# Designing a minibinder against tick Lipocalin-5 1

The target was Lipocalin-5 1 from hard ticks (Ixodidae), possibly a single domain of it, and the binder was a 76-residue miniprotein. Every structure here was modeled, so each effect on binding is a prediction rather than a measurement.

Target sequence: MFSKFPFAVAITDSDNDTIFECVTAKRAWFNMDTKRGEYIWLLRGHDGKPQKTIAFYVAEGKSPDTFLYMEGSEDAQPEIGTFYYTDYENCGVIDMPYHGGQCALWASEAGKDSLPQRCLEEFSKHCGVGTPKYSKDICSDEEIMYW

Starting design: GVDVSPFKKKEYKGAELISINAVVTRNKTLFLFLLFKFDSGKYLNLDVIIKFKDEEDLERKLDEVAEAVKERVERR

Co-folded model of the target and the binder:
Amino acid sequence: MFSKFPFAVAITDSDNDTIFECVTAKRAWFNMDTKRGEYIWLLRGHDGKPQKTIAFYVAEGKSPDTFLYMEGSEDAQPEIGTFYYTDYENCGVIDMPYHGGQCALWASEAGKDSLPQRCLEEFSKHCGVGTPKYSKDICSDEEIMYW
Amino acid sequence: GVDVSPFKKKEYKGAELISINAVVTRNKTLFLFLLFKFDSGKYLNLDVIIKFKDEEDLERKLDEVAEAVKERVERR
Repeated sequence: MFSKFPFAVAITDSDNDTIFECVTAKRAWFNMDTKRGEYIWLLRGHDGKPQKTIAFYVAEGKSPDTFLYMEGSEDAQPEIGTFYYTDYENCGVIDMPYHGGQCALWASEAGKDSLPQRCLEEFSKHCGVGTPKYSKDICSDEEIMYW
Repeated sequence: GVDVSPFKKKEYKGAELISINAVVTRNKTLFLFLLFKFDSGKYLNLDVIIKFKDEEDLERKLDEVAEAVKERVERR
């Protein structure tokens, strides 16, 4: 899964907490041999709030539908996340116990503005009723430059 | 740390640079996250991803990127 998503944005989740609005994740690196990588989460508020970054290190879990994540350092205490669904192109439904639990629908660059209906159906199936965390009405525009 | 002064010292016609965050990763990549506010009241998150060989290469690229960022922001 991580090899297919260099970018992700949290579309909706089961948590009513507003600190995770407009969160994007960018893959800094991923090693196909070790299956380890790093994502940088950008906690982007709206209305000009300063953004925050969090490094998450990822590794394979004990089963195909699980993964380990470590906040801030590869030596941090790992927690276990679960993949409930992915189409490997547009979205993933991911459950993480981070900050009291987050069952969320994440979209790729390709999917963020045009999610397949199945992505939404799988989110509802596994996570229940969601609270929107991303839209063009909620979140500021984003552009990416590569150098 | 990364010297972001090439971005802070610039004037952006029609916009203001509100914040900068810089993250350097183990694979010699700089993630530079810029937040701009335009005179219209709209905001832009401009993410710049820079691969570099060493510190001298990065310093040179930051000057180039700063000019490109100014041009991109002013075209918006």

The binder's third strand lay alongside the target's C-terminal tail. Binder Asn45, Asp47, Ile49 and Lys51 made backbone hydrogen bonds along target Asp141 to Trp147, as neighboring strands do in a β-sheet. The binder's second helix covered target Met145 and Trp147, while binder Arg72 and Arg76 paired with the tail's acidic residues.

Nearby, binder Val23, Phe31 and Phe33 rested on a patch formed by target Lys26, Ala28, Ile40, Leu42 and Thr53. A binder loop carrying Arg26 and Asn27 reached target Trp29.

A script chose the mutations, and each round was built on the running best and compared with it. Mutated residues always belong to the binder.

1. The Val23→Asn, Phe33→Leu and Arg76→Ser variant was predicted to bind worse than the starting design. Asn23 lost valine's contacts with target Ile40 and Thr53. The smaller Leu33 kept only target Thr53, giving up the rest of the patch and a backbone hydrogen bond to target Gln51. Ser76 could not replace arginine's salt bridges to target Asp141 and Glu143. Lost nonpolar coverage probably mattered, but no mutation was isolated, and the starting design stayed.

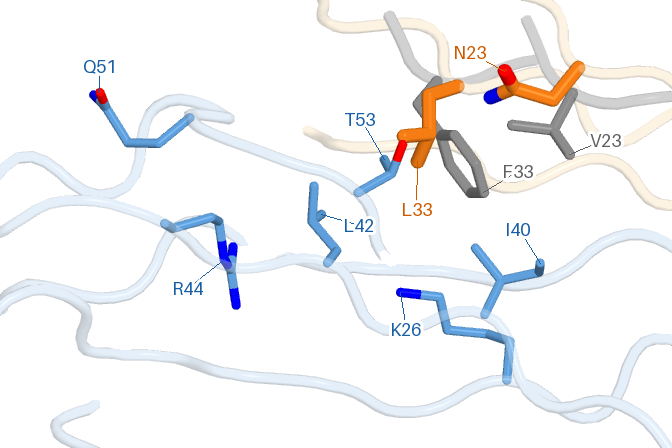
Phe33→Leu and Val23→Asn near target Ile40, Leu42 and Thr53, with old side chains gray, new ones orange and target residues blue. Dashes in these pictures mark polar contacts in a single prediction; the discussion ignores those that don't recur across predictions.

2. Carrying Ile18→Glu and Asn45→Lys, the binder was greatly impaired in predicted binding and was discarded. It could not be placed reliably on the target. Ile18 had made no lasting contact, whereas Asn45 had paired with the tail and rested against target Arg44. A lysine there might have been repelled by that arginine, though the glutamate could also have contributed.

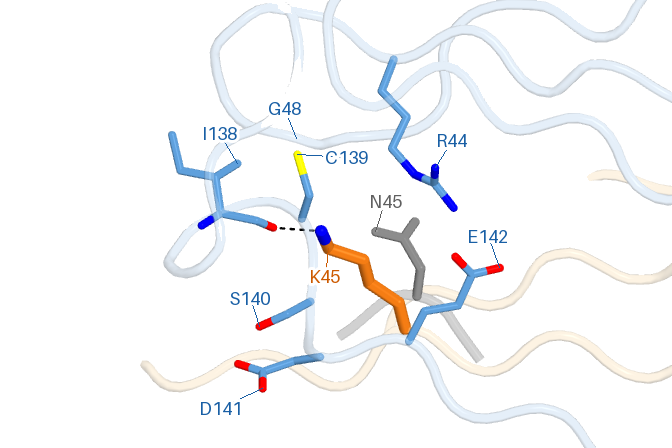
Asn45→Lys near target Arg44, Ser140, Asp141 and Glu142.

3. With Tyr43→Glu and Leu44→Val, the modeled binder appeared to bind far less tightly, and the pair was dropped. No dependable arrangement of the complex emerged. Tyr43 had touched target Asp47 and Gly48, and Leu44 had lain along target Asp141 to Glu143. Adding negative charge to this acidic neighborhood while shortening the leucine was a plausible cause.

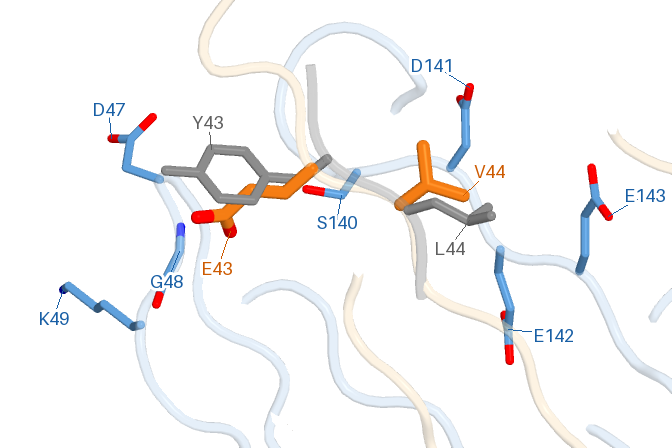
Tyr43→Glu and Leu44→Val, laid onto the earlier pose, near target Asp47, Gly48 and Asp141 to Glu143.

4. For Asn21→Glu, Phe31→Trp and Asp47→Glu, predicted affinity improved over the running best. Glu21 exchanged a hydrogen bond to the backbone of target Gln51 for one to target Thr53, and lay against both residues. The larger ring of Trp31 kept phenylalanine's contacts and added target Arg27. Glu47 retained the backbone pairing and the salt bridge to target Lys26, but lost the bridge to target Arg44. Broader coverage may have helped, although the credit could not be divided. All three were carried forward.

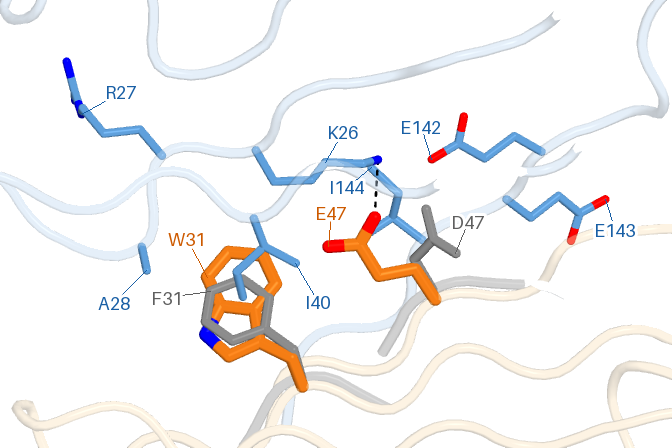
Asp47→Glu and Phe31→Trp near target Lys26, Arg27, Ala28 and Ile144.

5. The Ile49→Trp, Ile50→Met and Glu64→Arg variant was predicted to bind much worse and was rejected. Its position on the target was uncertain. Ile49 had paired with the tail and touched target Tyr146, Ile50 had rested against target Trp147, and Glu64 had hydrogen-bonded to that tryptophan. Losing two β-branched residues, which favor strands, may have unsettled a site that also had to absorb extra bulk and a charge reversal.

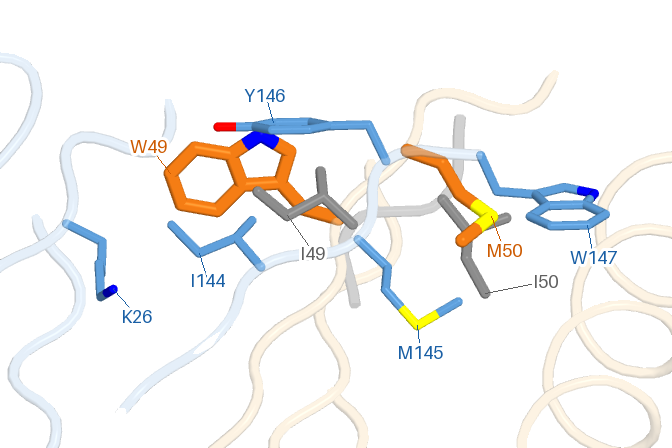
Ile49→Trp and Ile50→Met, laid onto the earlier pose, beside target Met145, Tyr146 and Trp147.

6. Carrying Val23→Glu, Leu44→Phe and Lys51→Tyr, the binder fell far below the running best in predicted binding and was set aside. Glu23 hydrogen-bonded to target Thr53 but put a charge against nonpolar target Ile40. Phe44 touched only Glu143 of the target's acidic stretch, while Tyr51 kept its backbone pairing. Binder Glu21, Asn27 and Phe33 all lost hydrogen bonds, which suggested that the new bond came at a wider cost.

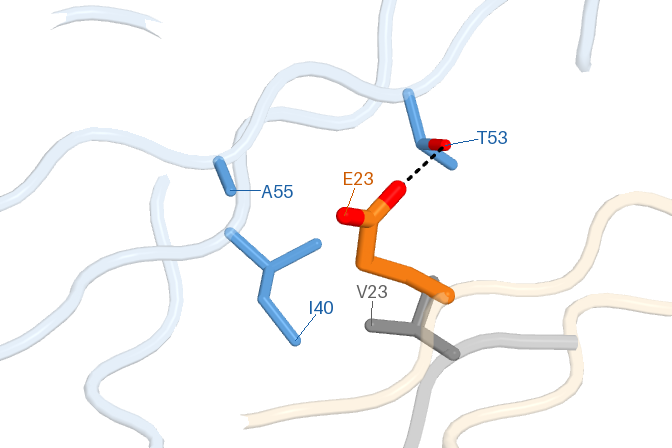
Val23→Glu beside target Ile40, Thr53 and Ala55.

7. With Ile18→Val and Tyr43→His, the modeled binder appeared to bind about as tightly as before. Valine lost a glancing contact with target Gly48. Histidine gave up tyrosine's contact with the same glycine and only brushed target Ser140. Both positions seemed peripheral enough to accept these modest changes, and the running best was unchanged.

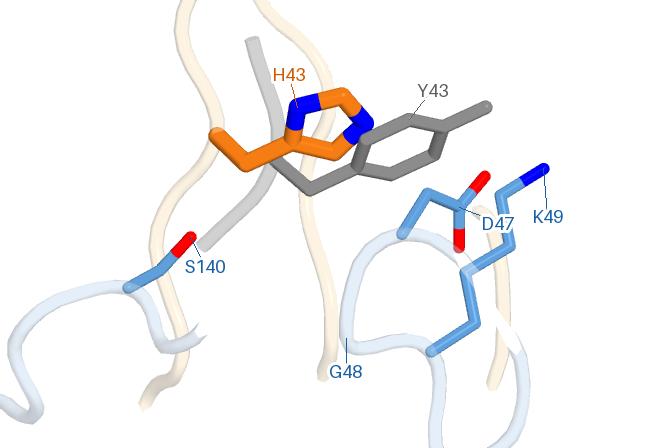
Tyr43→His near target Asp47, Gly48 and Ser140.

8. For Tyr43→Thr and Lys51→Pro, predicted affinity declined sharply, and neither was kept. The model gave no trustworthy placement. Tyr43 had touched target Gly48, a contact that seemed dispensable in round 7. Lys51 had hydrogen-bonded to target Trp147 through its backbone. Proline lacks an amide hydrogen and fits poorly within strands, making it the likelier, though unproven, cause.

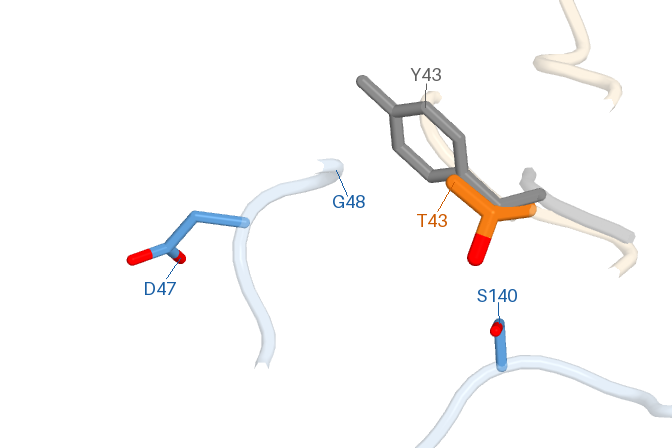
Tyr43→Thr, laid onto the earlier pose, near target Asp47, Gly48 and Ser140.

9. The Asn45→Lys and Val65→Gln variant was predicted to bind much worse and was dropped. As in round 2, a design bearing Lys45 found no reliable seat. Asn45 had hydrogen-bonded to target Ser140 beside target Arg44, and Val65 had offered a nonpolar surface to target Trp147. The repetition cast suspicion on lysine, but polar glutamine could have done separate harm.

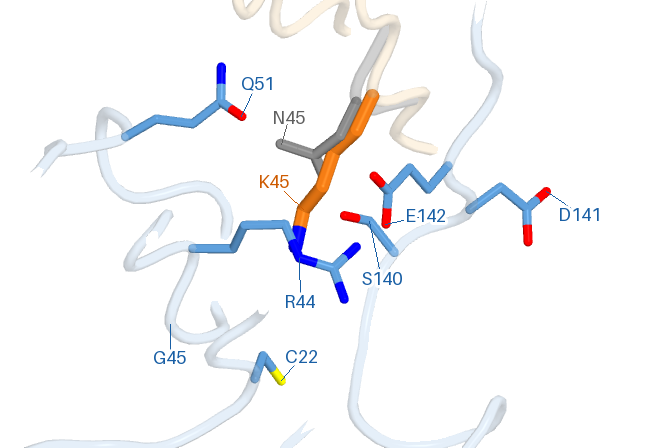
Asn45→Lys, laid onto the earlier pose, near target Arg44, Gln51 and Ser140.

10. Carrying Asn27→Asp and Lys51→Met, the binder was impaired in predicted binding and was not retained. Asn27 had hydrogen-bonded to the backbone of target Ala28, which Asp27 merely grazed. Aspartate lacks asparagine's donor group, which could explain the lost bond. Met51 preserved the pairing with target Trp147, though binder Arg72 lost touch with target Met145.

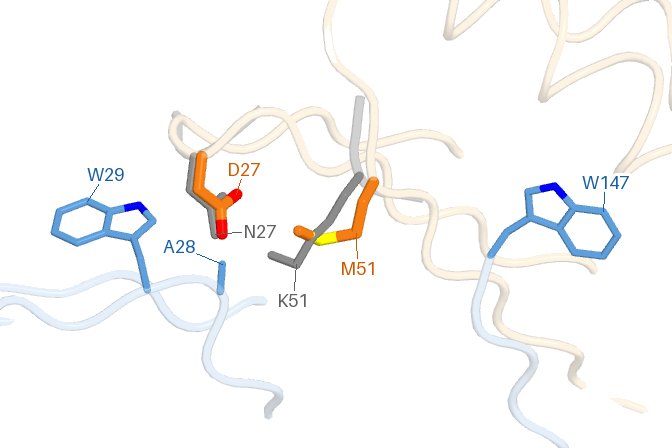
Asn27→Asp and Lys51→Met with target Ala28, Trp29 and Trp147.

11. With Val23→Ile, Lys51→Ile and Glu64→Ile, the modeled binder appeared to bind far less tightly, so the running best stood. Ile23 and Ile51 kept their predecessors' contacts, while Ile64 still touched target Trp147 but could not hydrogen-bond to it. Binder Phe33 lost its bond to target Gln51, and binder Val48 lost contact with target Met145. These modest changes did not fully explain so large a drop.

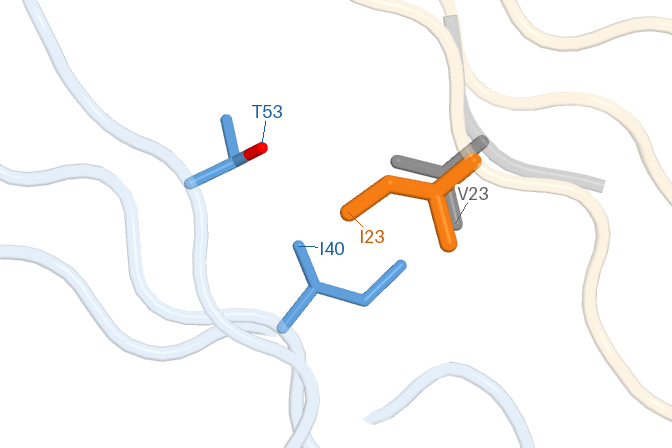
Val23→Ile beside target Ile40 and Thr53.

12. For Asn45→Leu, Val48→Arg and Arg72→Leu, predicted affinity declined steeply, and the set was discarded. The complex could not be modeled with confidence. Leucine could replace neither the hydrogen bond from Asn45 to target Ser140 nor the salt bridge from Arg72 to target Glu143. Arg48 put a charge where valine had met target Met145. Any of these mismatches might have disturbed the hold on the tail.

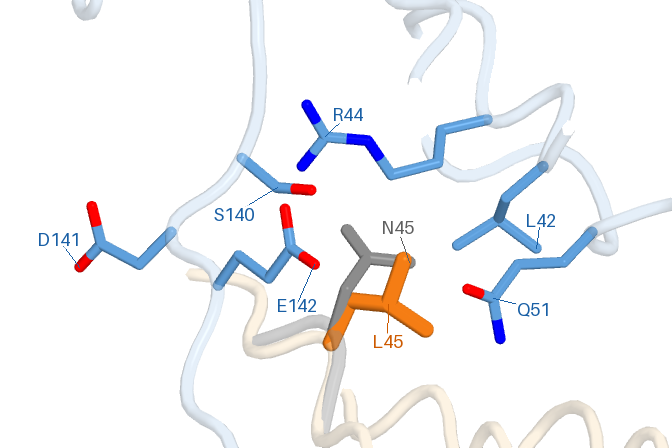
Asn45→Leu, laid onto the earlier pose, near target Leu42, Arg44 and Ser140.

13. The Ile18→Val and Ser19→Asp variant was predicted to bind better and became the running best. Val18 made no lasting contact, while position 19 shifted from target Pro50 to Gln51. Binder Glu21 gained a hydrogen bond to the backbone of target Thr53, although binder Asn27 lost its bond to target Ala28. Since Val18 had been part of the neutral round 7, Asp19 was the more plausible contributor, but it was not tested alone.

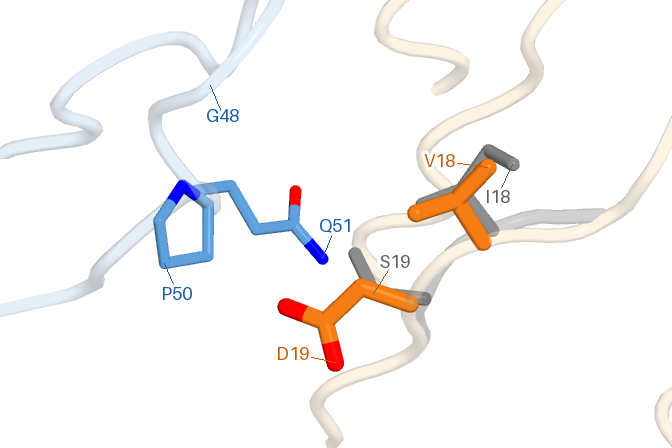
Ser19→Asp and Ile18→Val near target Gly48, Pro50 and Gln51.

14. Carrying Arg26→Lys, Asn45→Ser and Ile49→Thr, the binder was severely impaired in predicted binding and was rejected. Lys26 stayed against target Trp29 but lost arginine's salt bridge to target Glu74. Ser45 kept the backbone pairing, yet lost asparagine's hydrogen bonds to target Gly45, Gln51 and Ser140, perhaps because it was too short. Thr49 preserved isoleucine's contacts. The pairing alone seemed insufficient to maintain predicted affinity.

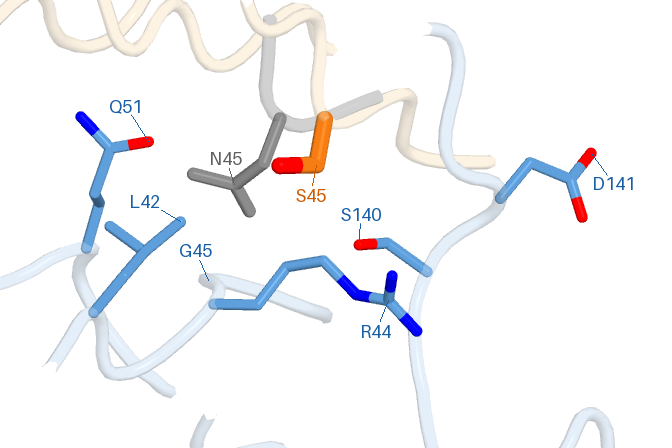
Asn45→Ser near target Arg44, Gly45, Gln51 and Ser140.

15. With Leu35→Val and Arg76→Ile, the modeled binder appeared to bind about as tightly as the running best, which stayed in place. Val35 left target Gly45 and only skimmed target Gln51. Ile76 lost the salt bridges to target Asp141 and Glu143. Such bridges at a chain end may be worth little, unless other changes compensated, such as binder Asp19 gaining a hydrogen bond to target Gln51.

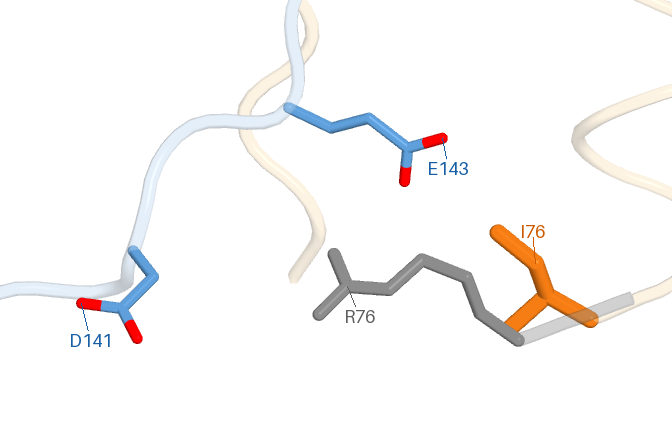
Arg76→Ile near target Asp141 and Glu143.

16. For Arg26→Glu, Tyr43→Asn and Asn45→Met, predicted affinity declined, and the set was dropped. Glu26 replaced a salt bridge to target Glu74 with a close approach of like charges. Asn43 lost tyrosine's contacts with target His46 and Asp47 and its backbone pairing with target Asp141. Met45 lost asparagine's side-chain hydrogen bonds but lay against target Leu42, Arg44 and Glu142. That fit may explain why the loss was smaller than with other replacements of Asn45.

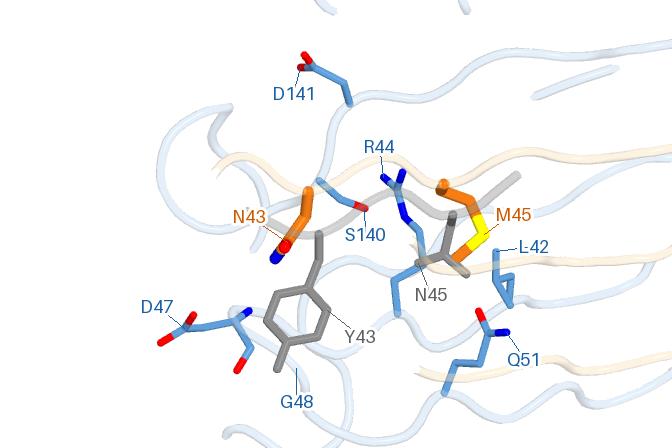
Asn45→Met and Tyr43→Asn near target Leu42, Arg44, Asp47 and Asp141.

17. The Asp19→Ser, Leu35→Ile and Asn45→Ser variant was predicted to bind much worse and was not kept. Ser19 lost contact with target Gln51, and Ile35 left target Gly45 to graze target Arg44. Ser45 retained only its backbone pairing, while binder Glu21 lost its hydrogen bonds to target Thr53. Echoing round 14, this suggested that the asparagine side chain mattered, although the reversal at position 19 may also have hurt.

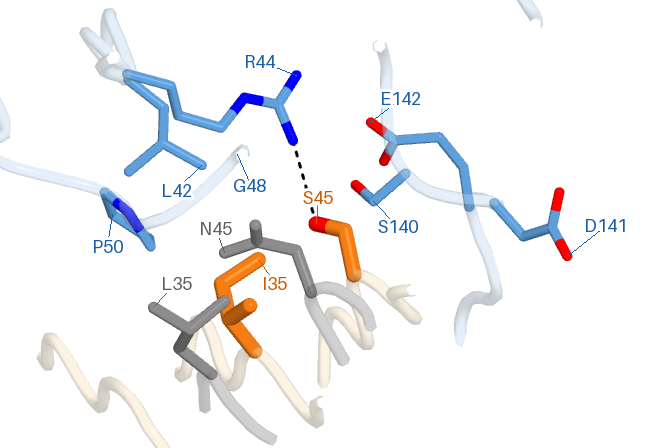
Asn45→Ser and Leu35→Ile near target Leu42, Arg44 and Ser140.

18. Carrying Arg26→Lys, Ser40→Asp and Tyr43→His, the binder was improved in predicted binding, and all three were adopted. This time Lys26 kept both the contact with target Trp29 and the salt bridge to target Glu74. It also reached target Tyr57 and made a backbone hydrogen bond to target Glu38. Position 40 had no lasting target contact before or after, and His43 gave up tyrosine's contacts. Lysine offered the most visible explanation, but round 14 indicated that its fit depended on the surrounding design.

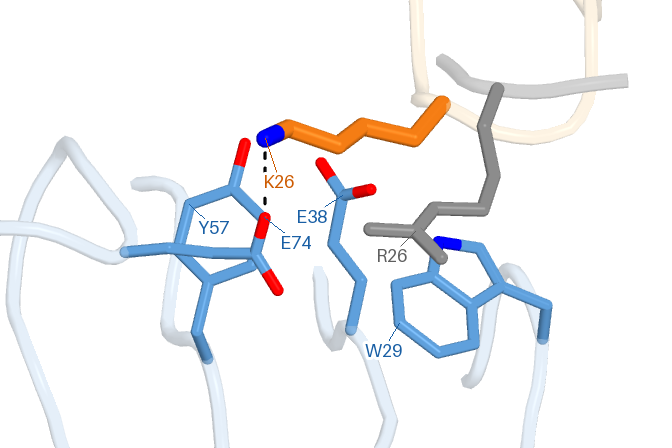
Arg26→Lys among target Trp29, Glu38, Tyr57 and Glu74.

The design from round 18 was the overall best, with a confidently modeled interface and far better predicted binding than the start. It carried Ile18→Val, Ser19→Asp, Asn21→Glu, Arg26→Lys, Phe31→Trp, Ser40→Asp, Tyr43→His and Asp47→Glu.

Final design: GVDVSPFKKKEYKGAELVDIEAVVTKNKTLWLFLLFKFDDGKHLNLEVIIKFKDEEDLERKLDEVAEAVKERVERR

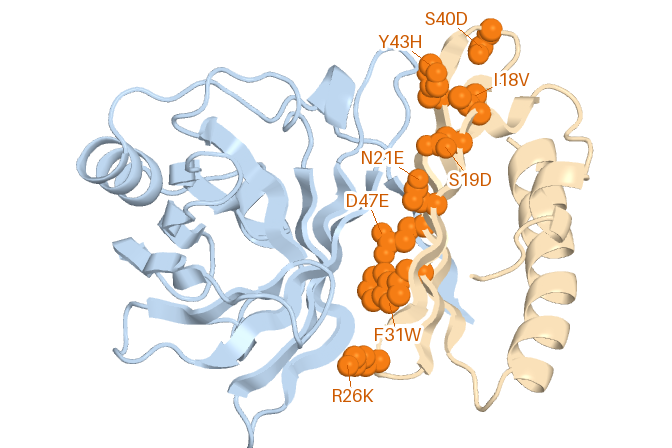
The whole final complex, with the target pale blue, the binder pale orange and side chains that differ from the start shown as orange spheres.

Because mutations always came in groups, the preferences of single positions remained inferences. Above all, the predictions favored an intact binder strand from position 45 to 51, paired with the target's tail. Every variant that replaced binder Asn45 fared worse, suggesting a need for its compact, hydrogen-bonding amide. Nonpolar binder residues at 46, 48, 49, 50, 65, 68 and 69 covered target Met145 to Trp147. Binder Glu47 and Arg72 supplied opposite charges to target Lys26 and Glu143.

On the patch around target Ile40, the predictions favored valine at binder position 23 and aromatic rings at 31 and 33. They also favored binder Asp19 and Glu21 beside target Gln51 and Thr53, asparagine at binder position 27, and a positive residue at binder position 26 facing target Glu74. Binder positions 18, 35, 43 and 76 tolerated some change. The predictions argued against proline in the pairing strand, charged or polar replacements on the nonpolar contact surfaces, lysine beside target Arg44, and an acidic side chain facing target Glu74.